# Redesigning a nanobody against a bacterial SCP2 domain-containing protein

The target is a bacterial SCP2 domain-containing protein: MIAESKKAKPARDRNKPDVSGPQAARTCEELLRSMPYGFNPGAAGGLEAVYQFEVTGSESFTAHLQIAGGICTYHSGPAAKPDVIVKTPADVWLAVSKGEIDGQQAFMTGKYKVDGDISLLLRLKSIFSG

The starting nanobody, numbered sequentially along its chain: QVQLVESGGGLVQAGGSLRLSCAASGRTSSILYIGWFRQAPGKEREIVGAINWSDGKAYYADSVRGRVTISRDYAQNTVYLQMNSLKPEDTAVYYCAALTLTSRGVSSVKDYFTYWGQGTQVTVSS

The two are predicted to dock like this:
Amino acid sequence: MIAESKKAKPARDRNKPDVSGPQAARTCEELLRSMPYGFNPGAAGGLEAVYQFEVTGSESFTAHLQIAGGICTYHSGPAAKPDVIVKTPADVWLAVSKGEIDGQQAFMTGKYKVDGDISLLLRLKSIFSG
Amino acid sequence: QVQLVESGGGLVQAGGSLRLSCAASGRTSSILYIGWFRQAPGKEREIVGAINWSDGKAYYADSVRGRVTISRDYAQNTVYLQMNSLKPEDTAVYYCAALTLTSRGVSSVKDYFTYWGQGTQVTVSS
Repeated sequence: MIAESKKAKPARDRNKPDVSGPQAARTCEELLRSMPYGFNPGAAGGLEAVYQFEVTGSESFTAHLQIAGGICTYHSGPAAKPDVIVKTPADVWLAVSKGEIDGQQAFMTGKYKVDGDISLLLRLKSIFSG
Repeated sequence: QVQLVESGGGLVQAGGSLRLSCAASGRTSSILYIGWFRQAPGKEREIVGAINWSDGKAYYADSVRGRVTISRDYAQNTVYLQMNSLKPEDTAVYYCAALTLTSRGVSSVKDYFTYWGQGTQVTVSS
């Protein structure tokens, strides 16, 4: 039998980050789930904070990152007491995280919205690789 | 406790140039960004651009990109808005505003800015 090979590419393992930053993420959810692996506890300097993400558009979900004790963990759903909430279309946040658009330009022109402690938003780049 | 005072507004012919100043005083160490906004008659207040207080990098709305420059004089705690190739549609009251360490917002970019100047009128005649 001659097997007509489909032009198939291996399925990505969405539960196992195999990349070193946002450039490889295909979805905003994949990006956010991978962020704990890029966490820099030295840059965080003992920070304790909860970052909530409310994602809309091509993806729709809420998640949060909890930073405490030098550790960052991902959690599905809303937090009880978020310190900052990022409200963003999925494609906007993915593009900012990949450096395809300037994050400060996107913030200043309203491409995404932020509620809570804005200084925590501004620290994201320094405390996460990428 | 940040105070902002705009100056430099006035009447200018289309195609001309104008430089606005925003003098900051008070707790200026708390400033993260200084923004320039404008409000034309019958329109909502809109961002023109902003400058990061610490590193001096500026960001611009698409409607003015290429025609305006925002800069900072660290010695004077003053931010400038240089406007070139002015058009009648640039006629507005121009405001400077500060986004600080304690700023919060939920709806639009202007909501993140806590302290505002009183504004300066710019009128561009055809």

Every structure here is computed, and each effect comes from judging a predicted interface rather than from a measurement.

## Step 1: A50F and R104I

Consider A50F with R104I, a pair predicted to weaken binding sharply. The binder's A50, in CDR2, sits against M108 on a target helix. Phenylalanine keeps that contact and reaches target Q104, while binder Y59 picks up target D102. In CDR3, R104 rests against the target's G116 loop, which isoleucine only grazes. Crowding near the helix or a looser hold on the loop could be responsible. The starting design remains the running best.

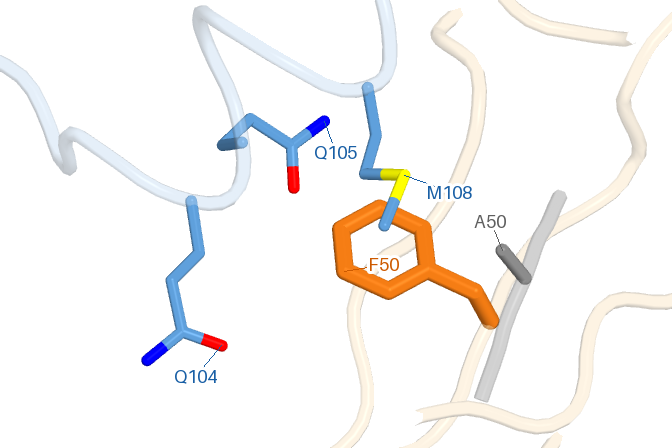
A50F beside target Q104, Q105 and M108, with the old side chain in gray, the new one in orange and the target's residues in blue. These views use one predicted model apiece and draw its polar contacts as dashes; the text goes by what most predictions agree on, which may be fewer bonds.

## Step 2: R104T and Y112I

When R104T and Y112I are introduced into CDR3, the predicted complex is much weaker, and the model cannot place the binder reliably. The binder's Y112 lies against target F107, V114 and I118 and hydrogen-bonds to the V114 backbone. Isoleucine has neither the broad ring nor the hydroxyl for that job, and threonine shortens the side chain facing target G116. Both are dropped.

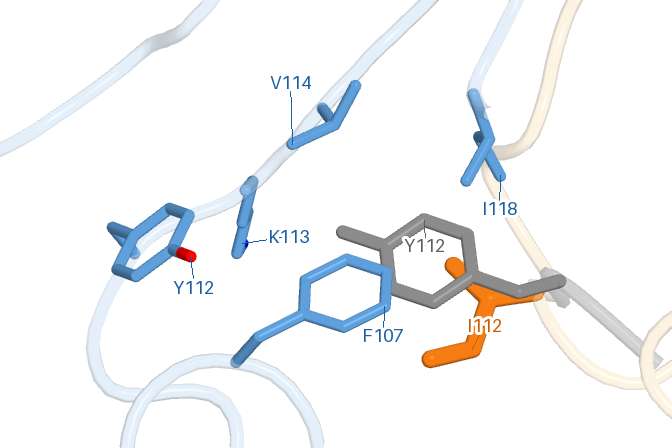
The binder's Y112I with target F107, Y112, K113, V114 and I118.

## Step 3: Y33W and F113W

As for Y33W with F113W, the binder is expected to bind far worse, with no dependable docked structure. Its Y33, in CDR1, hydrogen-bonds to target Q104 and contacts M108 and L122, while its F113, in CDR3, also meets M108. Two larger rings around the same methionine may be more than the space allows. Neither is kept.

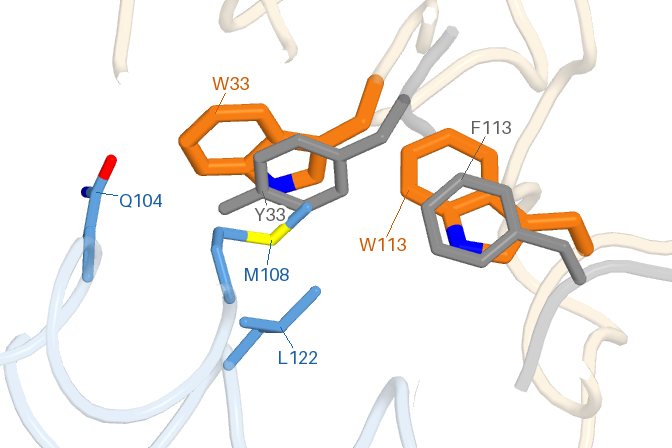
Y33W and F113W with target Q104, M108 and L122.

## Step 4: Y59N and L99P

Consider Y59N and L99P, which together bring a large predicted loss and leave the binder's position uncertain. Binder Y59, in CDR2, covers target Q104 and Q105 and hydrogen-bonds to Q104. Binder L99, in CDR3, touches target F107. Asparagine offers less surface than tyrosine, and proline restricts the backbone, possibly reshaping CDR3. The running best is unchanged.

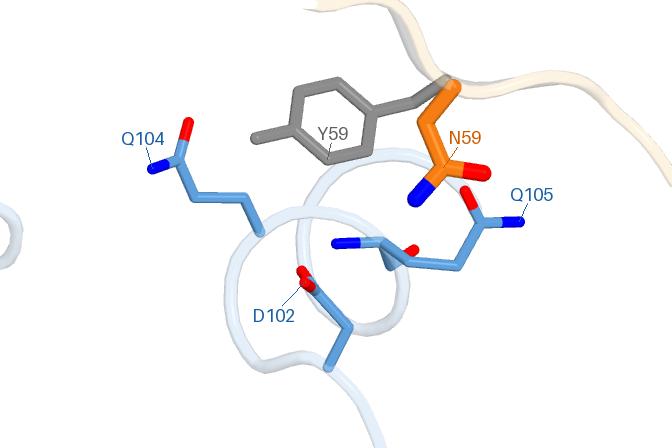
Y59N, laid onto the earlier design's pose, near target D102, Q104 and Q105.

## Step 5: Y33N and Y59R

With Y33N and Y59R in place, the modelled complex is much weaker. Arginine looks productive: it keeps the hydrogen bond to target Q104, forms a salt bridge with D102 and reaches M108. Binder L32 also gains a contact with target S119.

But N33 only skims target Q104 and L122, and binder positions 33, 50 and 113 all lose M108. The new polar contact apparently cannot repay the lost hydrophobic packing, and the pair is discarded.

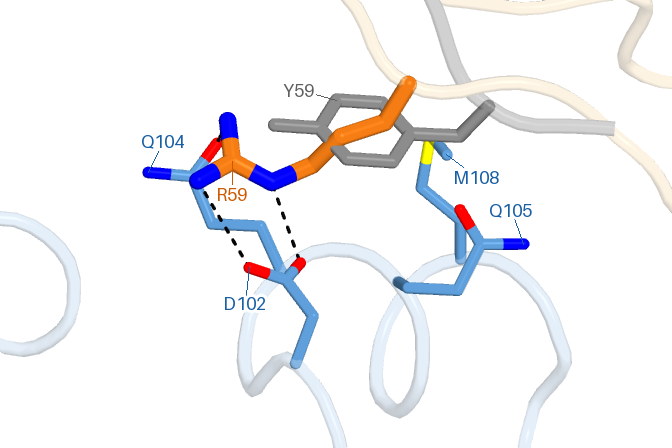
Y59R with target D102, Q104, Q105 and M108.

## Step 6: L101E and F113L

As for L101E and F113L, both in CDR3, predicted binding falls steeply and no trustworthy arrangement emerges. Binder L101 only brushes target S119, so it has little direct contact to lose. Replacing F113 removes a ring from beside target M108. That seems the likelier cause, though the added charge could also matter. Neither carries forward.

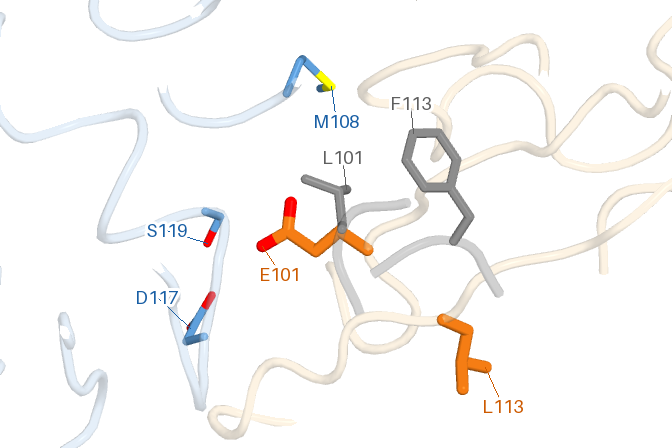
F113L and L101E, overlaid on the earlier design's pose, with target M108, D117 and S119.

## Step 7: Y33V and Y59E

Consider Y33V plus Y59E, for which the model predicts far poorer binding and cannot settle on a complex. Both tyrosines that hydrogen-bond to target Q104 are gone. Valine is probably too short to span target M108 and L122, and glutamate brings a negative charge near target D102. The starting design is still the running best.

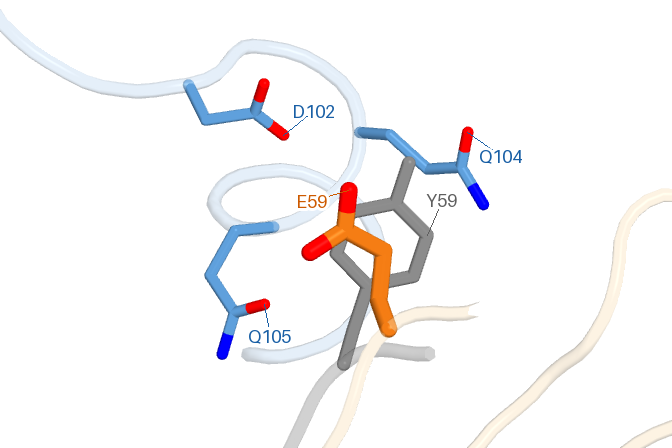
Y59E near target D102, Q104 and Q105.

## Step 8: Y59L and L101D

When Y59L and L101D are introduced, the predicted complex is tighter. Leucine gives up the hydrogen bond to target Q104, but stays against Q104 and Q105 and adds M108. A compact hydrophobic side chain plausibly suits this face of the helix.

Binder D101 grazes target S119 just as leucine did, so the contacts do not reveal what it contributes. Both substitutions enter the new running best.

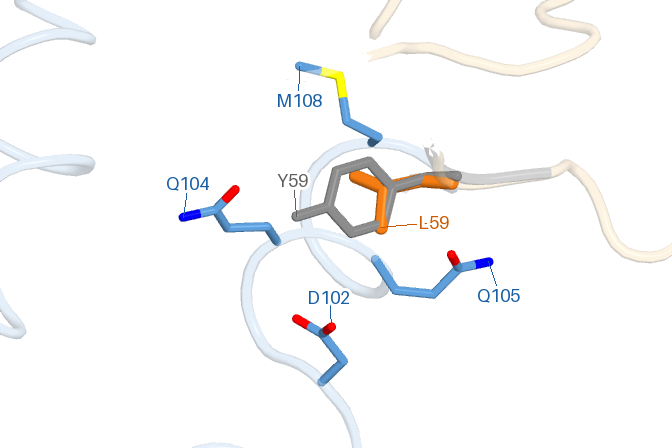
Y59L with target D102, Q104, Q105 and M108.

## Step 9: N52R and G105E

As for N52R with G105E, the binder is predicted to bind worse. In CDR2, arginine turns a faint contact with target Q104 into a hydrogen bond. In CDR3, however, G105 had a backbone-to-backbone hydrogen bond with target G116, whereas glutamate only brushes D115.

Binder S103 switches its own backbone bond from target I118 to G116, and binder R104 loses its contact with G116. The loop seems to have slipped along the target, perhaps because it needs glycine's flexibility. The step 8 design stays.

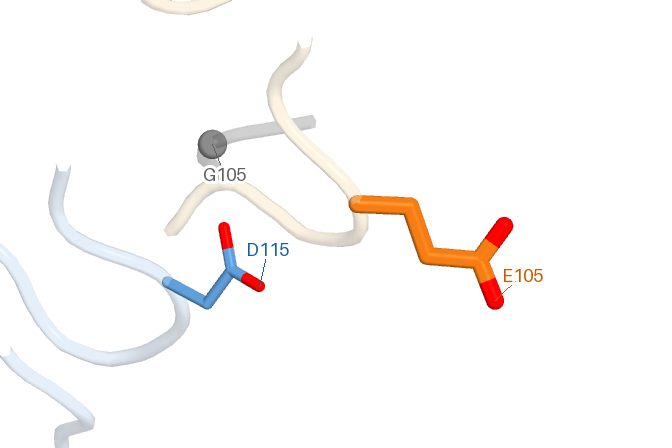
G105E near target D115, with the old binder laid onto the new pose.

## Step 10: Y33L and L59N

Consider Y33L and L59N, a combination that lowers predicted affinity. N59 keeps leucine's contacts and adds hydrogen bonds to target D102 and Q104. L33, though, loses target M108 and L122 and hardly reaches Q104. Binder F113 also leaves M108, and binder S103 loses its backbone bond to target I118.

As in step 5, extra polar contacts at 59 do not appear to make up for losing the ring at 33. Both are set aside.

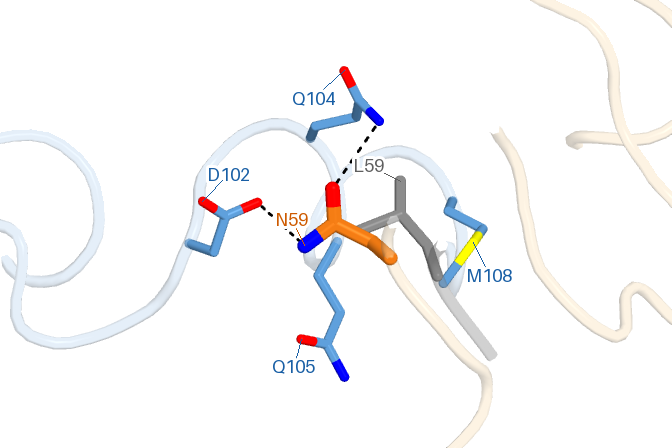
L59N with target D102, Q104, Q105 and M108.

## Step 11: G105H and S107M

Once G105H and S107M enter CDR3, the complex is predicted to be far weaker and has no reliable geometry. Binder S107 only just reaches target K113, while binder G105 bonds to the backbone of target G116. A histidine may not fit where the two main chains come so close, although methionine's share is unknown. Neither is retained.

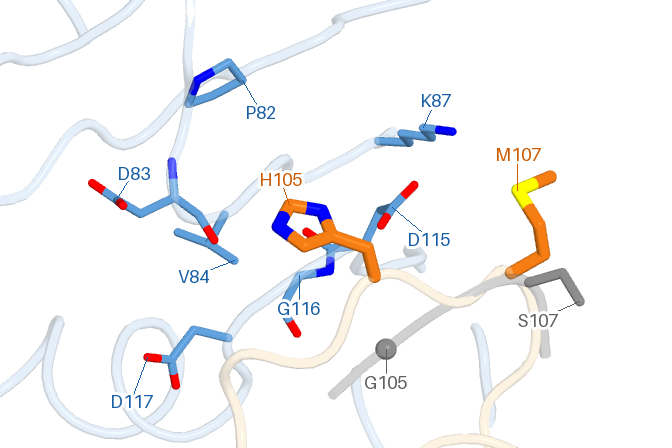
G105H and S107M, placed on the earlier design's pose, near target residues including D83, D115, G116 and D117.

## Step 12: L99A and G105A

As for L99A with G105A, expected binding is much worse, and the model finds no convincing way to dock the binder. In the running best, binder L99 contacts target F107 and I118, which alanine is probably too short to reach. At binder 105, even a methyl group may disturb the backbone pairing with target G116. Both are left behind.

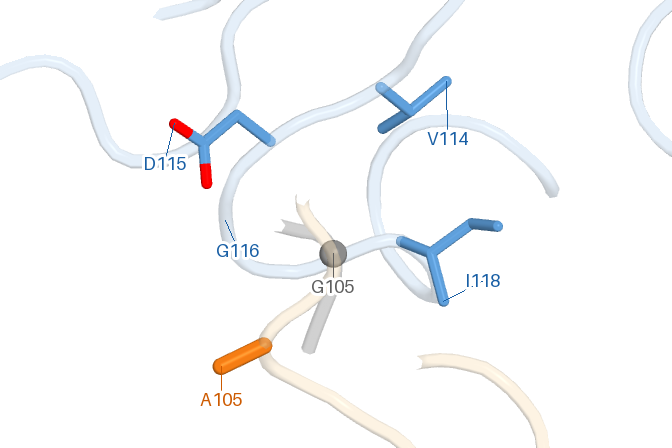
G105A with target V114, D115, G116 and I118.

## Step 13: L59Y and V109A

Consider L59Y with V109A, which the model expects to worsen binding. The restored tyrosine regains its hydrogen bond to target Q104 and gives up M108. In CDR3, A109 keeps valine's contact with target M108 and adds F107, but binder S103 loses its backbone bond to target I118.

The result fits a preference for leucine at 59, though the smaller alanine may also let CDR3 shift. The running best keeps L59 and V109.

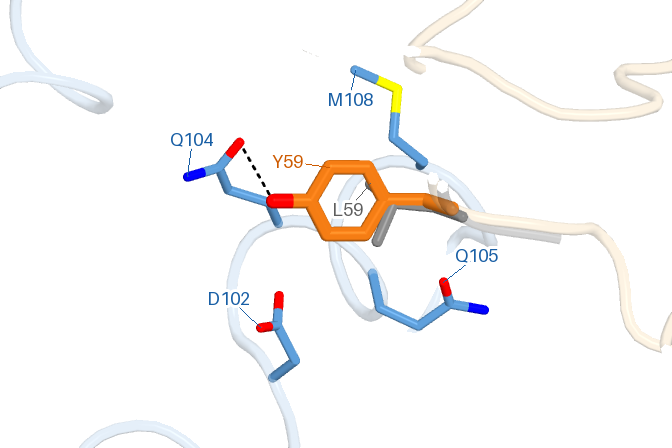
L59Y with target D102, Q104, Q105 and M108.

## Step 14: Y33W and L59F

When Y33W and L59F are introduced, the modelled complex is weaker. W33 still hydrogen-bonds to target Q104 and touches M108, but misses L122. F59 contacts target Q105, M108 and T109, leaving Q104.

Binder R104 gains target D117, but binder I47 and A50 both lose M108, and framework Y60 loses its backbone hydrogen bond to target Q105. The bulkier rings seem to hold this part of the nanobody off the helix. Neither is adopted.

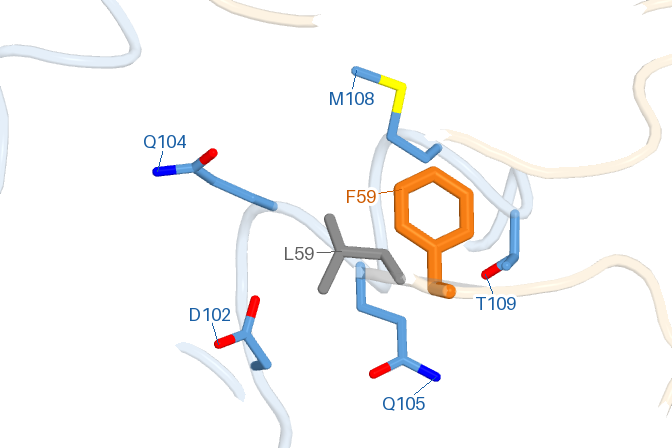
L59F with target D102, Q104, Q105, M108 and T109.

## Step 15: S103E and S107Q

As for S103E and S107Q, the binder ends up far worse in the prediction, with its placement unresolved. Binder S103 pairs its backbone with target I118, next to the acidic D117. Glutamate could add both crowding and repulsion there, while glutamine enlarges a residue that scarcely meets target K113. Both serines stay.

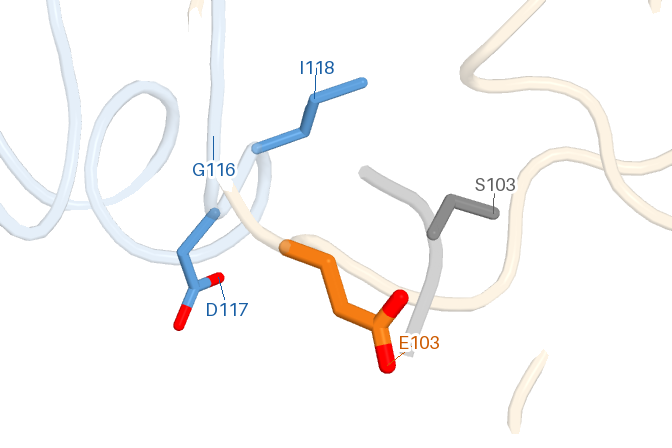
S103E, superimposed on the earlier design's pose, with target G116, D117 and I118.

## Step 16: K57R and S103E

Consider S103E paired with K57R, which also causes a large predicted loss and yields no credible complex. Binder K57, in CDR2, forms a salt bridge with target D102, and arginine preserves the positive charge that this requires. Glutamate at 103 is common to this step and the previous one, making it the stronger suspect, though it is not tested alone. The running best stands.

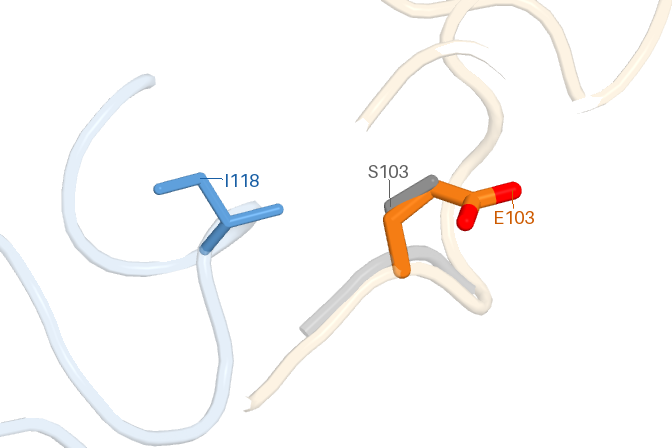
S103E beside target I118.

## Step 17: Y33F and V106T

With Y33F and V106T introduced, the predicted complex is tighter. Phenylalanine gives up the hydrogen bond to target Q104 while its ring lies against Q104, M108 and L122. This suggests that the ring matters more than the hydroxyl.

In CDR3, T106 skims target V114 and D115 as valine did, so the contacts cannot say which substitution brings the gain. Both join the running best.

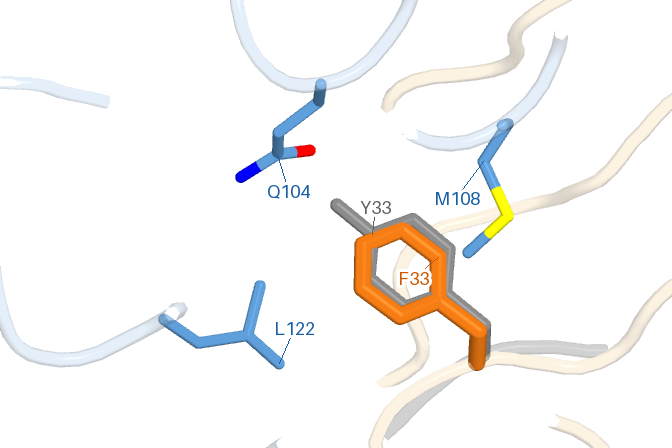
Y33F with target Q104, M108 and L122.

## The resulting design

The best design overall carries Y33F, Y59L, L101D and V106T. It is predicted to bind far better than the starting nanobody, and the model is moderately confident in its interface.

Its sequence is: QVQLVESGGGLVQAGGSLRLSCAASGRTSSILFIGWFRQAPGKEREIVGAINWSDGKALYADSVRGRVTISRDYAQNTVYLQMNSLKPEDTAVYYCAALTDTSRGTSSVKDYFTYWGQGTQVTVSS

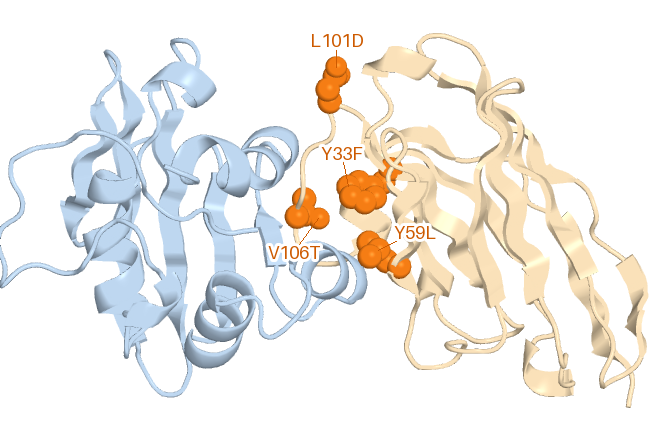
The final complex, with the target in pale blue, the binder in pale orange and the side chains that differ from the start as orange spheres.

## What this target wants from a binder

Since every substitution comes with a partner, these preferences are inferences from pairs.

The predictions favor a close hydrophobic fit around target M108, supplied by binder F33, I47, A50, L59, V109 and F113. Position 33 appears to suit a six-membered aromatic ring that also reaches target L122, and position 59 a medium-sized aliphatic side chain. Beside them, binder L99 and Y112 cover target F107 and I118, with the tyrosine also hydrogen-bonding to the V114 backbone.

They also favor keeping CDR3's main chain paired with the target's: a small serine at binder 103 against target I118, and glycine at 105 against G116, with R104 resting on that loop. The favored design keeps polar contacts from binder K57 to target D102, N52 to Q104 and the Y60 backbone to Q105. Its positions 101 and 106 make little contact and accept aspartate and threonine.

The predictions disfavor small or aliphatic residues at binder 33, extra bulk around target M108, loss of the large side chains at binder 99, 112 and 113, glutamate at 103 and replacement of the glycine at 105. Above all, they favor preserving hydrophobic packing and backbone pairing over adding side-chain hydrogen bonds or salt bridges at their expense.